The target is a bacterial FMN-dependent NADH-azoreductase.

Target sequence: MTHILIVESSPRGTESASRKLTGKLRERLEMQYPEATIIERDLVKDALPQLDQPTLKAISTKDPVEAESLKEAAYLSDQLVDELMMSDLLVIACPMWNFGIPPSLKAWIDYVVRAGKTFNYAGAG

Starting minibinder sequence: QKFRVVSAVRITFETNDGKRITIFFLPVEDGDEKFALIVIVPKRDDDDDDDDDDDDDDDVLELFLLN

In silico complex, binder last:
């Protein structure tokens, strides 16, 4: 079963051009993949907490005993990573209105970019 | 409302596990608003069929180029 994750990060809400476009894309994806599971992760409506020191420690530790003792602090990151890693197609809508990406999208990236879980080092084969 | 895809950049990486990840970066303009769609197509871990990978990428790209 195909899993599709659409990540919304526009602060403009329902009047956003990027949200209108992802709405059209969702309709096309539903037509093309009628049995697909499509998950929308709206980073503005369901804002992620600022990454704090306990959470950072929980997701960055390489000690399995420490990781187990801190697992509740890592729970949200683990959820987001699982959601991402189940996806066969990832769509990120990223407004480009400043010298970077929206803060909400940066927060999501901080929760999901974890060495050995969501990426491997280039050339580390 | 009409969306314009300014350009399409396709980047393909191969991970140390032999997985292929294709990233489409699609800059889009709508009036004065500028944004990007970033579409990531990872190859599934248990997928050994290499002959169809390029065709799958093209199908995904066509889904996102319309408007």

Every structure and outcome here is a computer prediction, with no experiment to confirm it.

Q: The binder's strand residue Phe35 rests against the target's Ala17, Ser18, Leu21 and Pro95. What does Phe35Val do?

A: It is expected to help, and this variant becomes the current lead. Val35 lets go of Pro95 but keeps the other partners. Valine suits strands, and its smaller side chain may fit more easily against the target's helix.

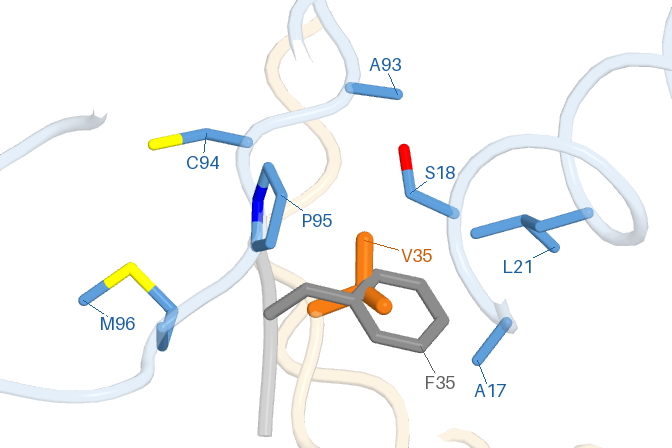
Phe35Val near the target's Ala17, Ser18 and Leu21, with the old side chain gray, the new one orange and target residues blue. Only one of the repeated predictions is pictured each time, with dashes for its possible hydrogen bonds; the text goes by what most predictions agree on, which may be fewer bonds.

Q: Binder Phe3 touches the target's Ala17, Lys20 and Leu21, Asn16 meets target Gly123, and Val35 sits against the target's helix. How does Phe3Tyr/Asn16Leu/Val35Glu fare?

A: It is predicted to destabilize the complex severely. No reliable binding arrangement emerges. Burying a charge at position 35 is a plausible cause, though the other replacements may contribute.

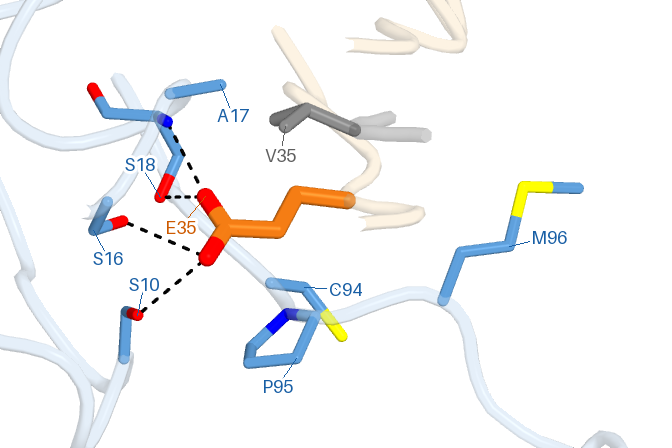
Val35Glu with the target's Ala17, Ser18 and Pro95.

Q: Binder Phe3 and Val28 both touch the target's Leu21, while Ile40 lies against target Leu90 and pairs with its backbone. What about Phe3Asn/Val28Leu/Ile40Ser?

A: This is expected to hurt badly, and the binder cannot be placed with any certainty. Small polar groups at positions 3 and 40 probably cover the target's leucines poorly.

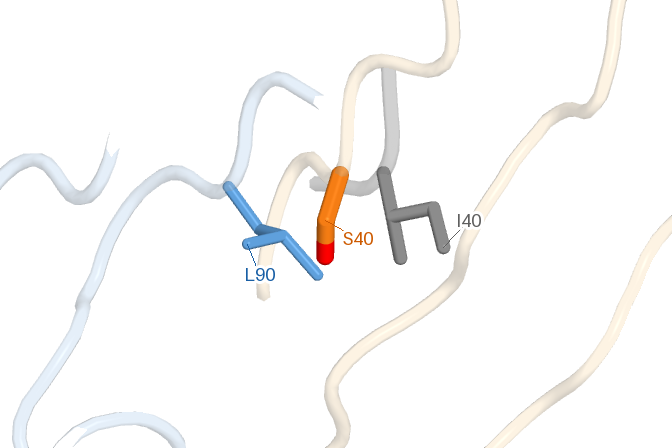
Ile40Ser beside the target's Leu90.

Q: Binder Glu33 forms a salt bridge with the target's Arg12, Ile38 pairs with the backbone of target Ile92, and Leu66 lies along target Leu21, Lys24, Leu25 and Arg28. What follows from Glu33Gln/Ile38Val/Leu66Phe?

A: Predicted stability hardly changes, so the current lead stays. Gln33 loses the salt bridge but gains a hydrogen bond to the backbone of target Glu15, which may compensate. Val38 and Phe66 keep their predecessors' contacts.

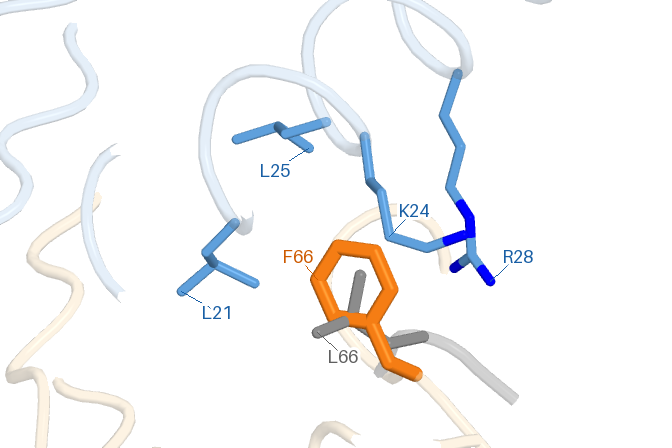
Leu66Phe alongside the target's Leu21, Lys24, Leu25 and Arg28.

Q: Binder Asp30 touches the target's Ala17, Lys34 pairs with the backbone of target Met96, and helix residue Asp59 has no lasting partner. What happens with Asp30Tyr/Lys34Tyr/Asp59Lys?

A: The trio is predicted to stabilize the complex and joins the current lead. Tyr30 reaches target Lys20 as well as Ala17, and Tyr34 adds side-chain packing against Met96. Lys59 stays clear of the target. The broad rings probably bury more surface, though their separate contributions are unknown.

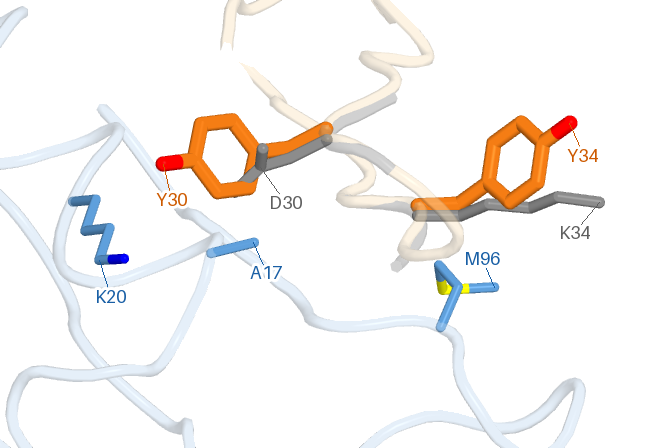
Lys34Tyr and Asp30Tyr with the target's Ala17, Lys20 and Met96.

Q: Binder Ala36 hydrogen-bonds backbone to backbone with the target's Cys94 and touches its Met96. Does Ala36Ser matter?

A: It is expected to make little difference and is not kept. Ser36 preserves both interactions, as seems reasonable for a similarly small residue bonding through its backbone.

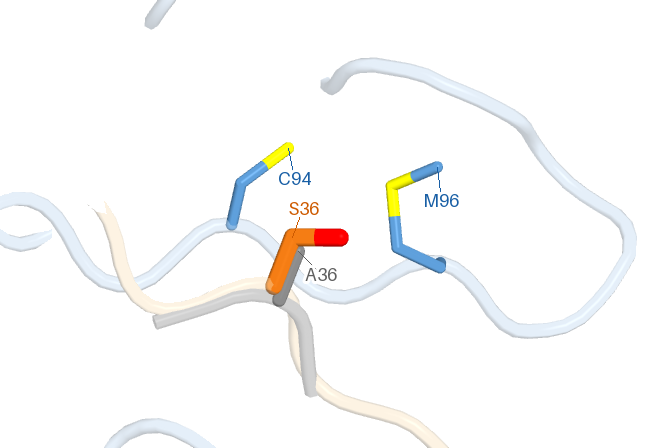
Ala36Ser next to the target's Cys94 and Met96.

Q: Binder Asn16, Val28 and Ile40 touch the target's Ala122, Leu21 and Leu90, respectively. What comes of Asn16Ser/Val28Trp/Ile40Lys?

A: The prediction is a less stable complex. Trp28 and Lys40 keep the old partners, but Ser16 loses touch, and binder Arg44 gives up its salt bridge to target Asp88. Lysine may be a poor neighbor for Leu90, or tryptophan may crowd the interface.

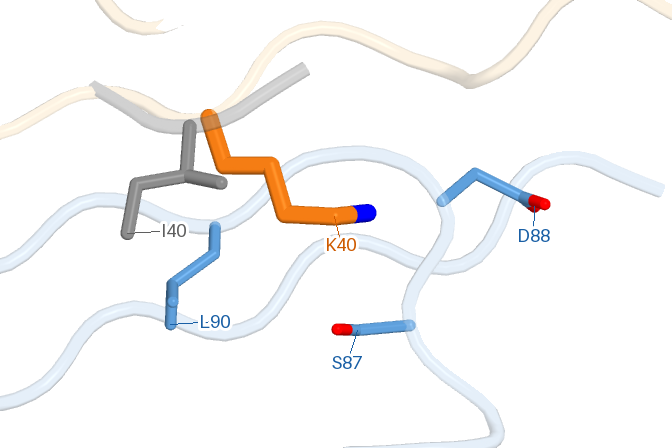
Ile40Lys near the target's Ser87, Asp88 and Leu90.

Q: Binder Pro42 rests on the target's Asp88. In the binder's helix, Asp56 has no regular partner and Val60 just grazes target Tyr33 and Leu89. How does Pro42Phe/Asp56Glu/Val60Leu turn out?

A: These replacements are expected to help, and all pass into the current lead. Phe42 forms a backbone hydrogen bond with Asp88, extending the strand pairing, probably because it has the amide hydrogen that proline lacks. The longer Leu60 settles against target Met1, Tyr33 and Leu89, while Glu56 stays out of contact. Either gain could account for the result.

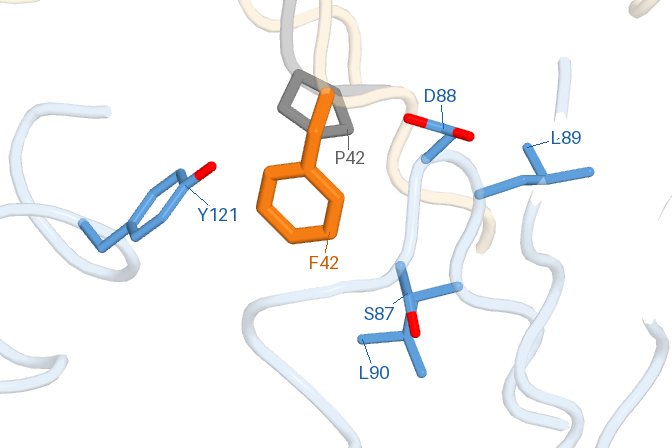
Pro42Phe with the target's Asp88, Leu89 and Leu90.

Q: Binder Tyr30 covers the target's Ala17 and Lys20, Lys19 has no consistent contact, and Glu62 brushes target Arg28. What is the effect of Lys19Arg/Tyr30Trp/Glu62Trp?

A: It is predicted to destabilize the complex. Trp30 keeps the same partners, while Arg19 and Trp62 only skim target Met85 and Arg28, respectively. The contacts offer no clear explanation.

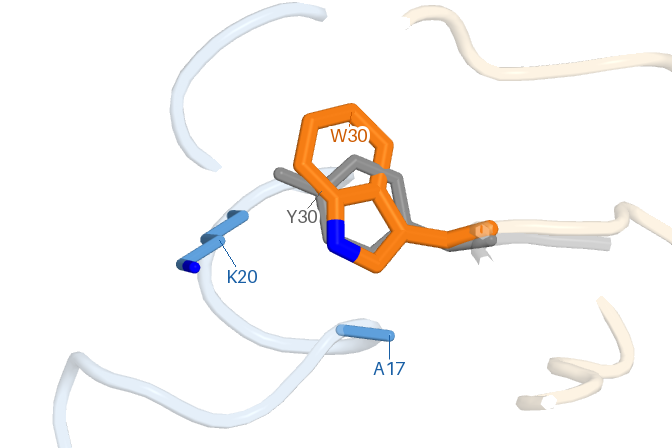
Tyr30Trp beside the target's Ala17 and Lys20.

Q: Binder Leu66 now lies against the target's Leu21, Lys24 and Leu25. What does Leu66Asp do there?

A: The replacement is expected to hurt. Asp66 hydrogen-bonds through its backbone to target Arg28 but abandons the packing, and binder Phe64 loses target Val91. Despite the positive charges nearby, this patch seems to prefer a nonpolar side chain.

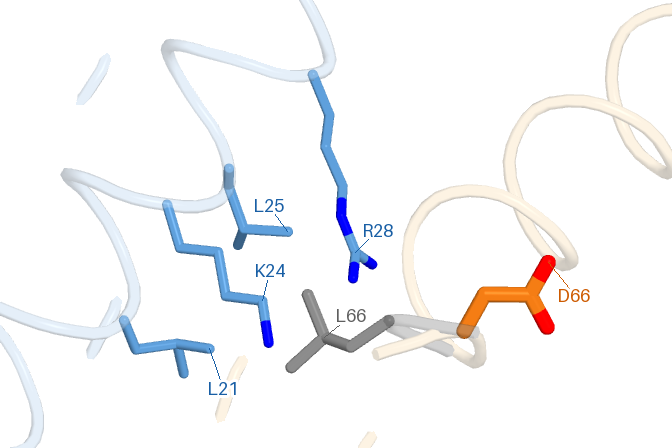
Leu66Asp near the target's Leu21, Lys24, Leu25 and Arg28.

Q: Binder Phe64 nestles against the target's Leu25 and Val91. How does Phe64Tyr compare?

A: A less stable complex is predicted. Tyr64 keeps Leu25 but loses Val91, and binder Leu63 parts from target Gln32. The added hydroxyl probably fits poorly among these oily side chains.

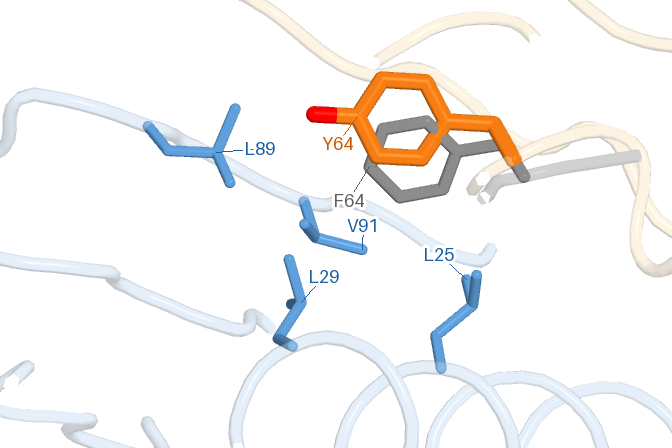
Phe64Tyr among the target's Leu25, Leu29, Leu89 and Val91.

Q: Binder Tyr30 contacts the target's Ala17 and Lys20, Leu60 its Met1, Tyr33 and Leu89, and Leu66 its helix around Leu25. What about Tyr30Lys/Leu60Phe/Leu66Phe?

A: Together they are expected to hurt. Lys30 puts a positive charge near target Lys20, and Phe60 retains only Leu89. Phe66 keeps its packing and adds target Arg28, so repulsion at position 30 and a poorer fit at 60 are the likelier causes.

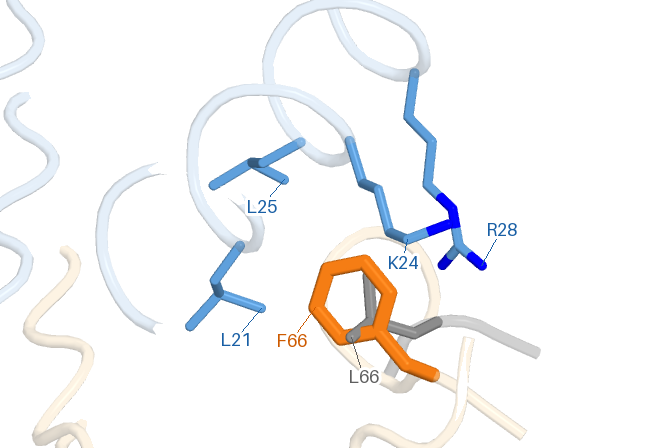
Leu66Phe with the target's Leu21, Lys24, Leu25 and Arg28.

Q: Binder Ala36 meets the target's Cys94 and Met96, Glu62 lightly touches its Arg28, and Leu66 covers its Leu21, Lys24 and Leu25. Where does Ala36Glu/Glu62Val/Leu66Phe lead?

A: This variant is predicted to destabilize the complex. Glu36 keeps the old contacts, Val62 makes none that last, and this time Phe66 merely grazes Arg28. Binder Phe64 also loses target Val91, so looser packing near the binder's C-terminus may be responsible.

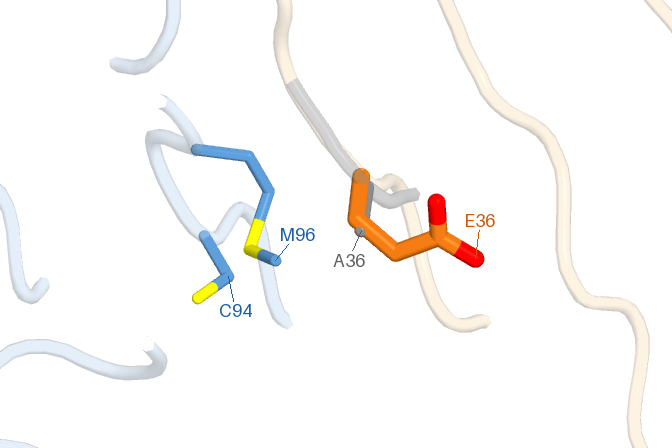
Ala36Glu beside the target's Cys94 and Met96.

Q: Binder Leu63 touches the target's Arg28, Leu29 and Gln32, while strand residues Val9 and Lys19 have no persistent partners. What results from Val9Thr/Lys19Ile/Leu63Ile?

A: The set is expected to help and is carried into the current lead. Ile63 keeps the same contacts, including a backbone hydrogen bond to Arg28, and Thr9 and Ile19 stay off the interface. Contacts don't explain the gain, though threonine and isoleucine favor strands and might steady the binder's fold.

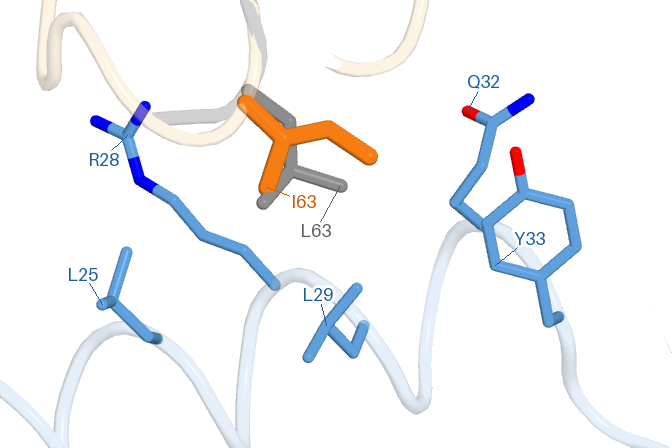
Leu63Ile against the target's Arg28, Leu29 and Gln32.

Q: Binder Arg44 forms a salt bridge with the target's Asp88 and hydrogen-bonds to the backbone of its Met85 and Ser87. Binder Phe64 touches target Leu25, Leu89 and Val91, and Leu66 also meets Leu25. How does Arg44Pro/Phe64Leu/Leu66Phe do?

A: It is predicted to destabilize the complex. Pro44 makes none of arginine's bonds, and the smaller Leu64 reaches only Leu25. Either loss could outweigh the contact Phe66 adds with target Arg28.

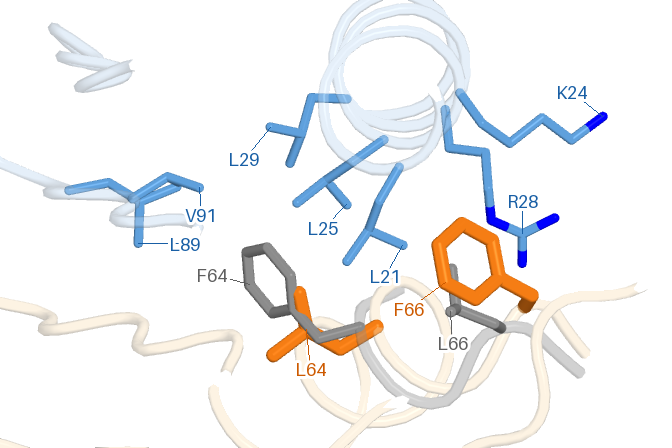
Leu66Phe and Phe64Leu with the target's Leu25, Arg28, Leu89 and Val91.

Q: Binder Ala36 still pairs with the target's Cys94 and touches its Met96. What does Ala36Leu change?

A: The expected effect is negligible, and alanine stays. Leu36 makes the same contacts, suggesting that there is room here but little to gain by filling it.

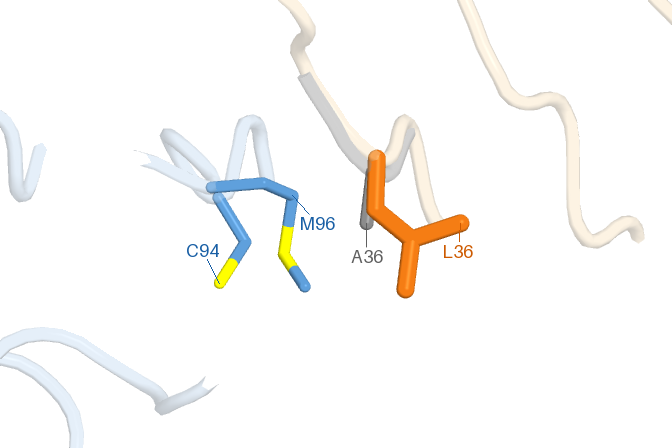
Ala36Leu next to the target's Cys94 and Met96.

Q: Binder Asn16 brushes the target's Asn120, Ile38 pairs with the backbone of its Ile92, and Glu56 is out of contact. What happens with Asn16Leu/Ile38Phe/Glu56Val?

A: Predicted stability is about level, leaving the current lead in place. Leu16 only skims target Tyr121, Val56 finds no partner, and Phe38 preserves the pairing. Position 38 appears to work mainly through its backbone.

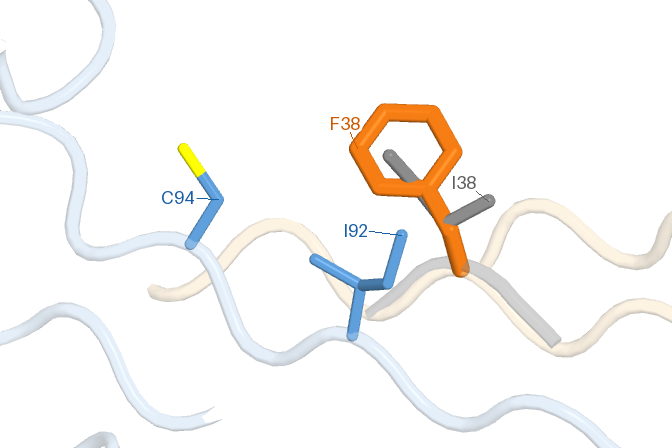
Ile38Phe near the target's Ile92 and Cys94.

Q: Binder Tyr30 lies over the target's Ala17 and Lys20. What does Tyr30Lys do by itself?

A: It is expected to hurt greatly. Lys30 loses contact and the binder shifts, separating its Val28 from target Leu21 and its Glu33 from target Ala17. Losing the ring and introducing a charge that repels Lys20 probably both contribute.

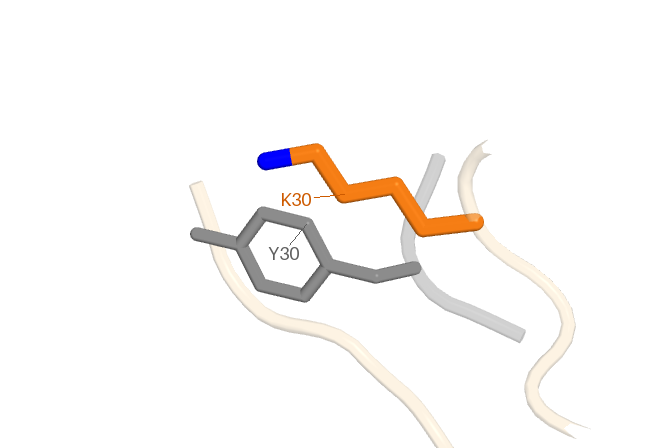
Tyr30Lys, with the old binder laid onto the new pose and no target residue close enough to draw.

Q: Binder Val28 touches the target's Leu21, Ile38 pairs with its Ile92, and Leu66 covers its Leu21, Lys24 and Leu25. How does Val28Ile/Ile38Leu/Leu66His fare?

A: The combination is predicted to destabilize the complex. Ile28 keeps its partner and Leu38 adds packing against Ile92, but His66 retains only a backbone hydrogen bond, to target Arg28. The resemblance to Leu66Asp points to lost nonpolar cover as the likely cause.

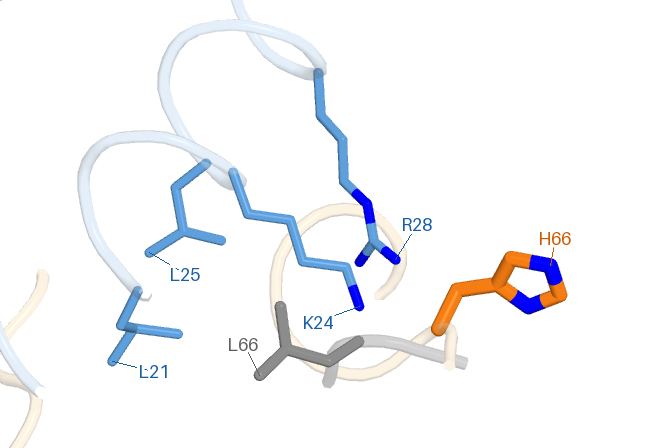
Leu66His alongside the target's Leu21, Lys24, Leu25 and Arg28.

The best design overall is the Val9Thr/Lys19Ile/Leu63Ile variant, which also inherits Phe35Val, Asp30Tyr/Lys34Tyr/Asp59Lys and Pro42Phe/Asp56Glu/Val60Leu. It is predicted to form a far more stable complex than the starting binder, with a confidently modelled interface.

Final sequence: QKFRVVSATRITFETNDGIRITIFFLPVEYGDEYVALIVIVFKRDDDDDDDDDDDEDDKLLEIFLLN

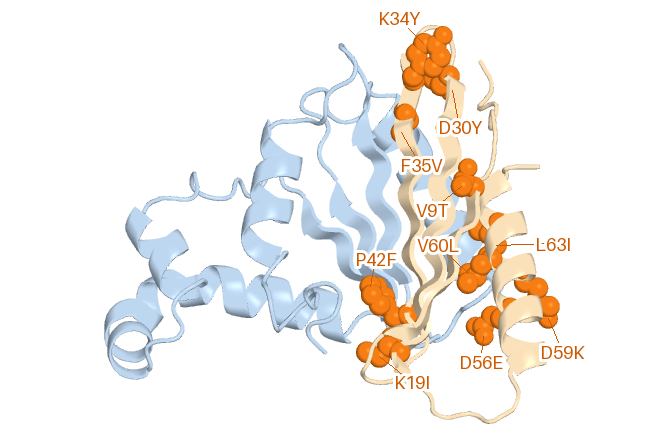
The final complex, with the target pale blue, the binder pale orange and side chains that differ from the start as orange spheres.

For this target, the predictions favor a binder strand that pairs, through positions 34, 36, 38, 40 and 42, with the target's backbone from Met96 back to Asp88. Positions 36 and 38 tolerate several side chains. The best design has tyrosine at 34, isoleucine at 40 and a residue able to donate a backbone hydrogen bond at 42, with binder Glu33 and Arg44 forming flanking salt bridges to target Arg12 and Asp88.

The predictions also favor nonpolar cover for the target's helix from Ala17 to Gln32 and its neighboring strand. The binder supplies this with a compact Val35, aromatic Phe3, Tyr30 and Phe64, and aliphatic Val28, Leu60, Ile63 and Leu66. The clearest things to avoid are lysine at 30, a hydroxyl on the ring at 64 and aspartate at 66. Polar or charged replacements at 3, 35 and 40, histidine at 66 and proline at 44 also look unfavorable, though they appear only alongside other changes.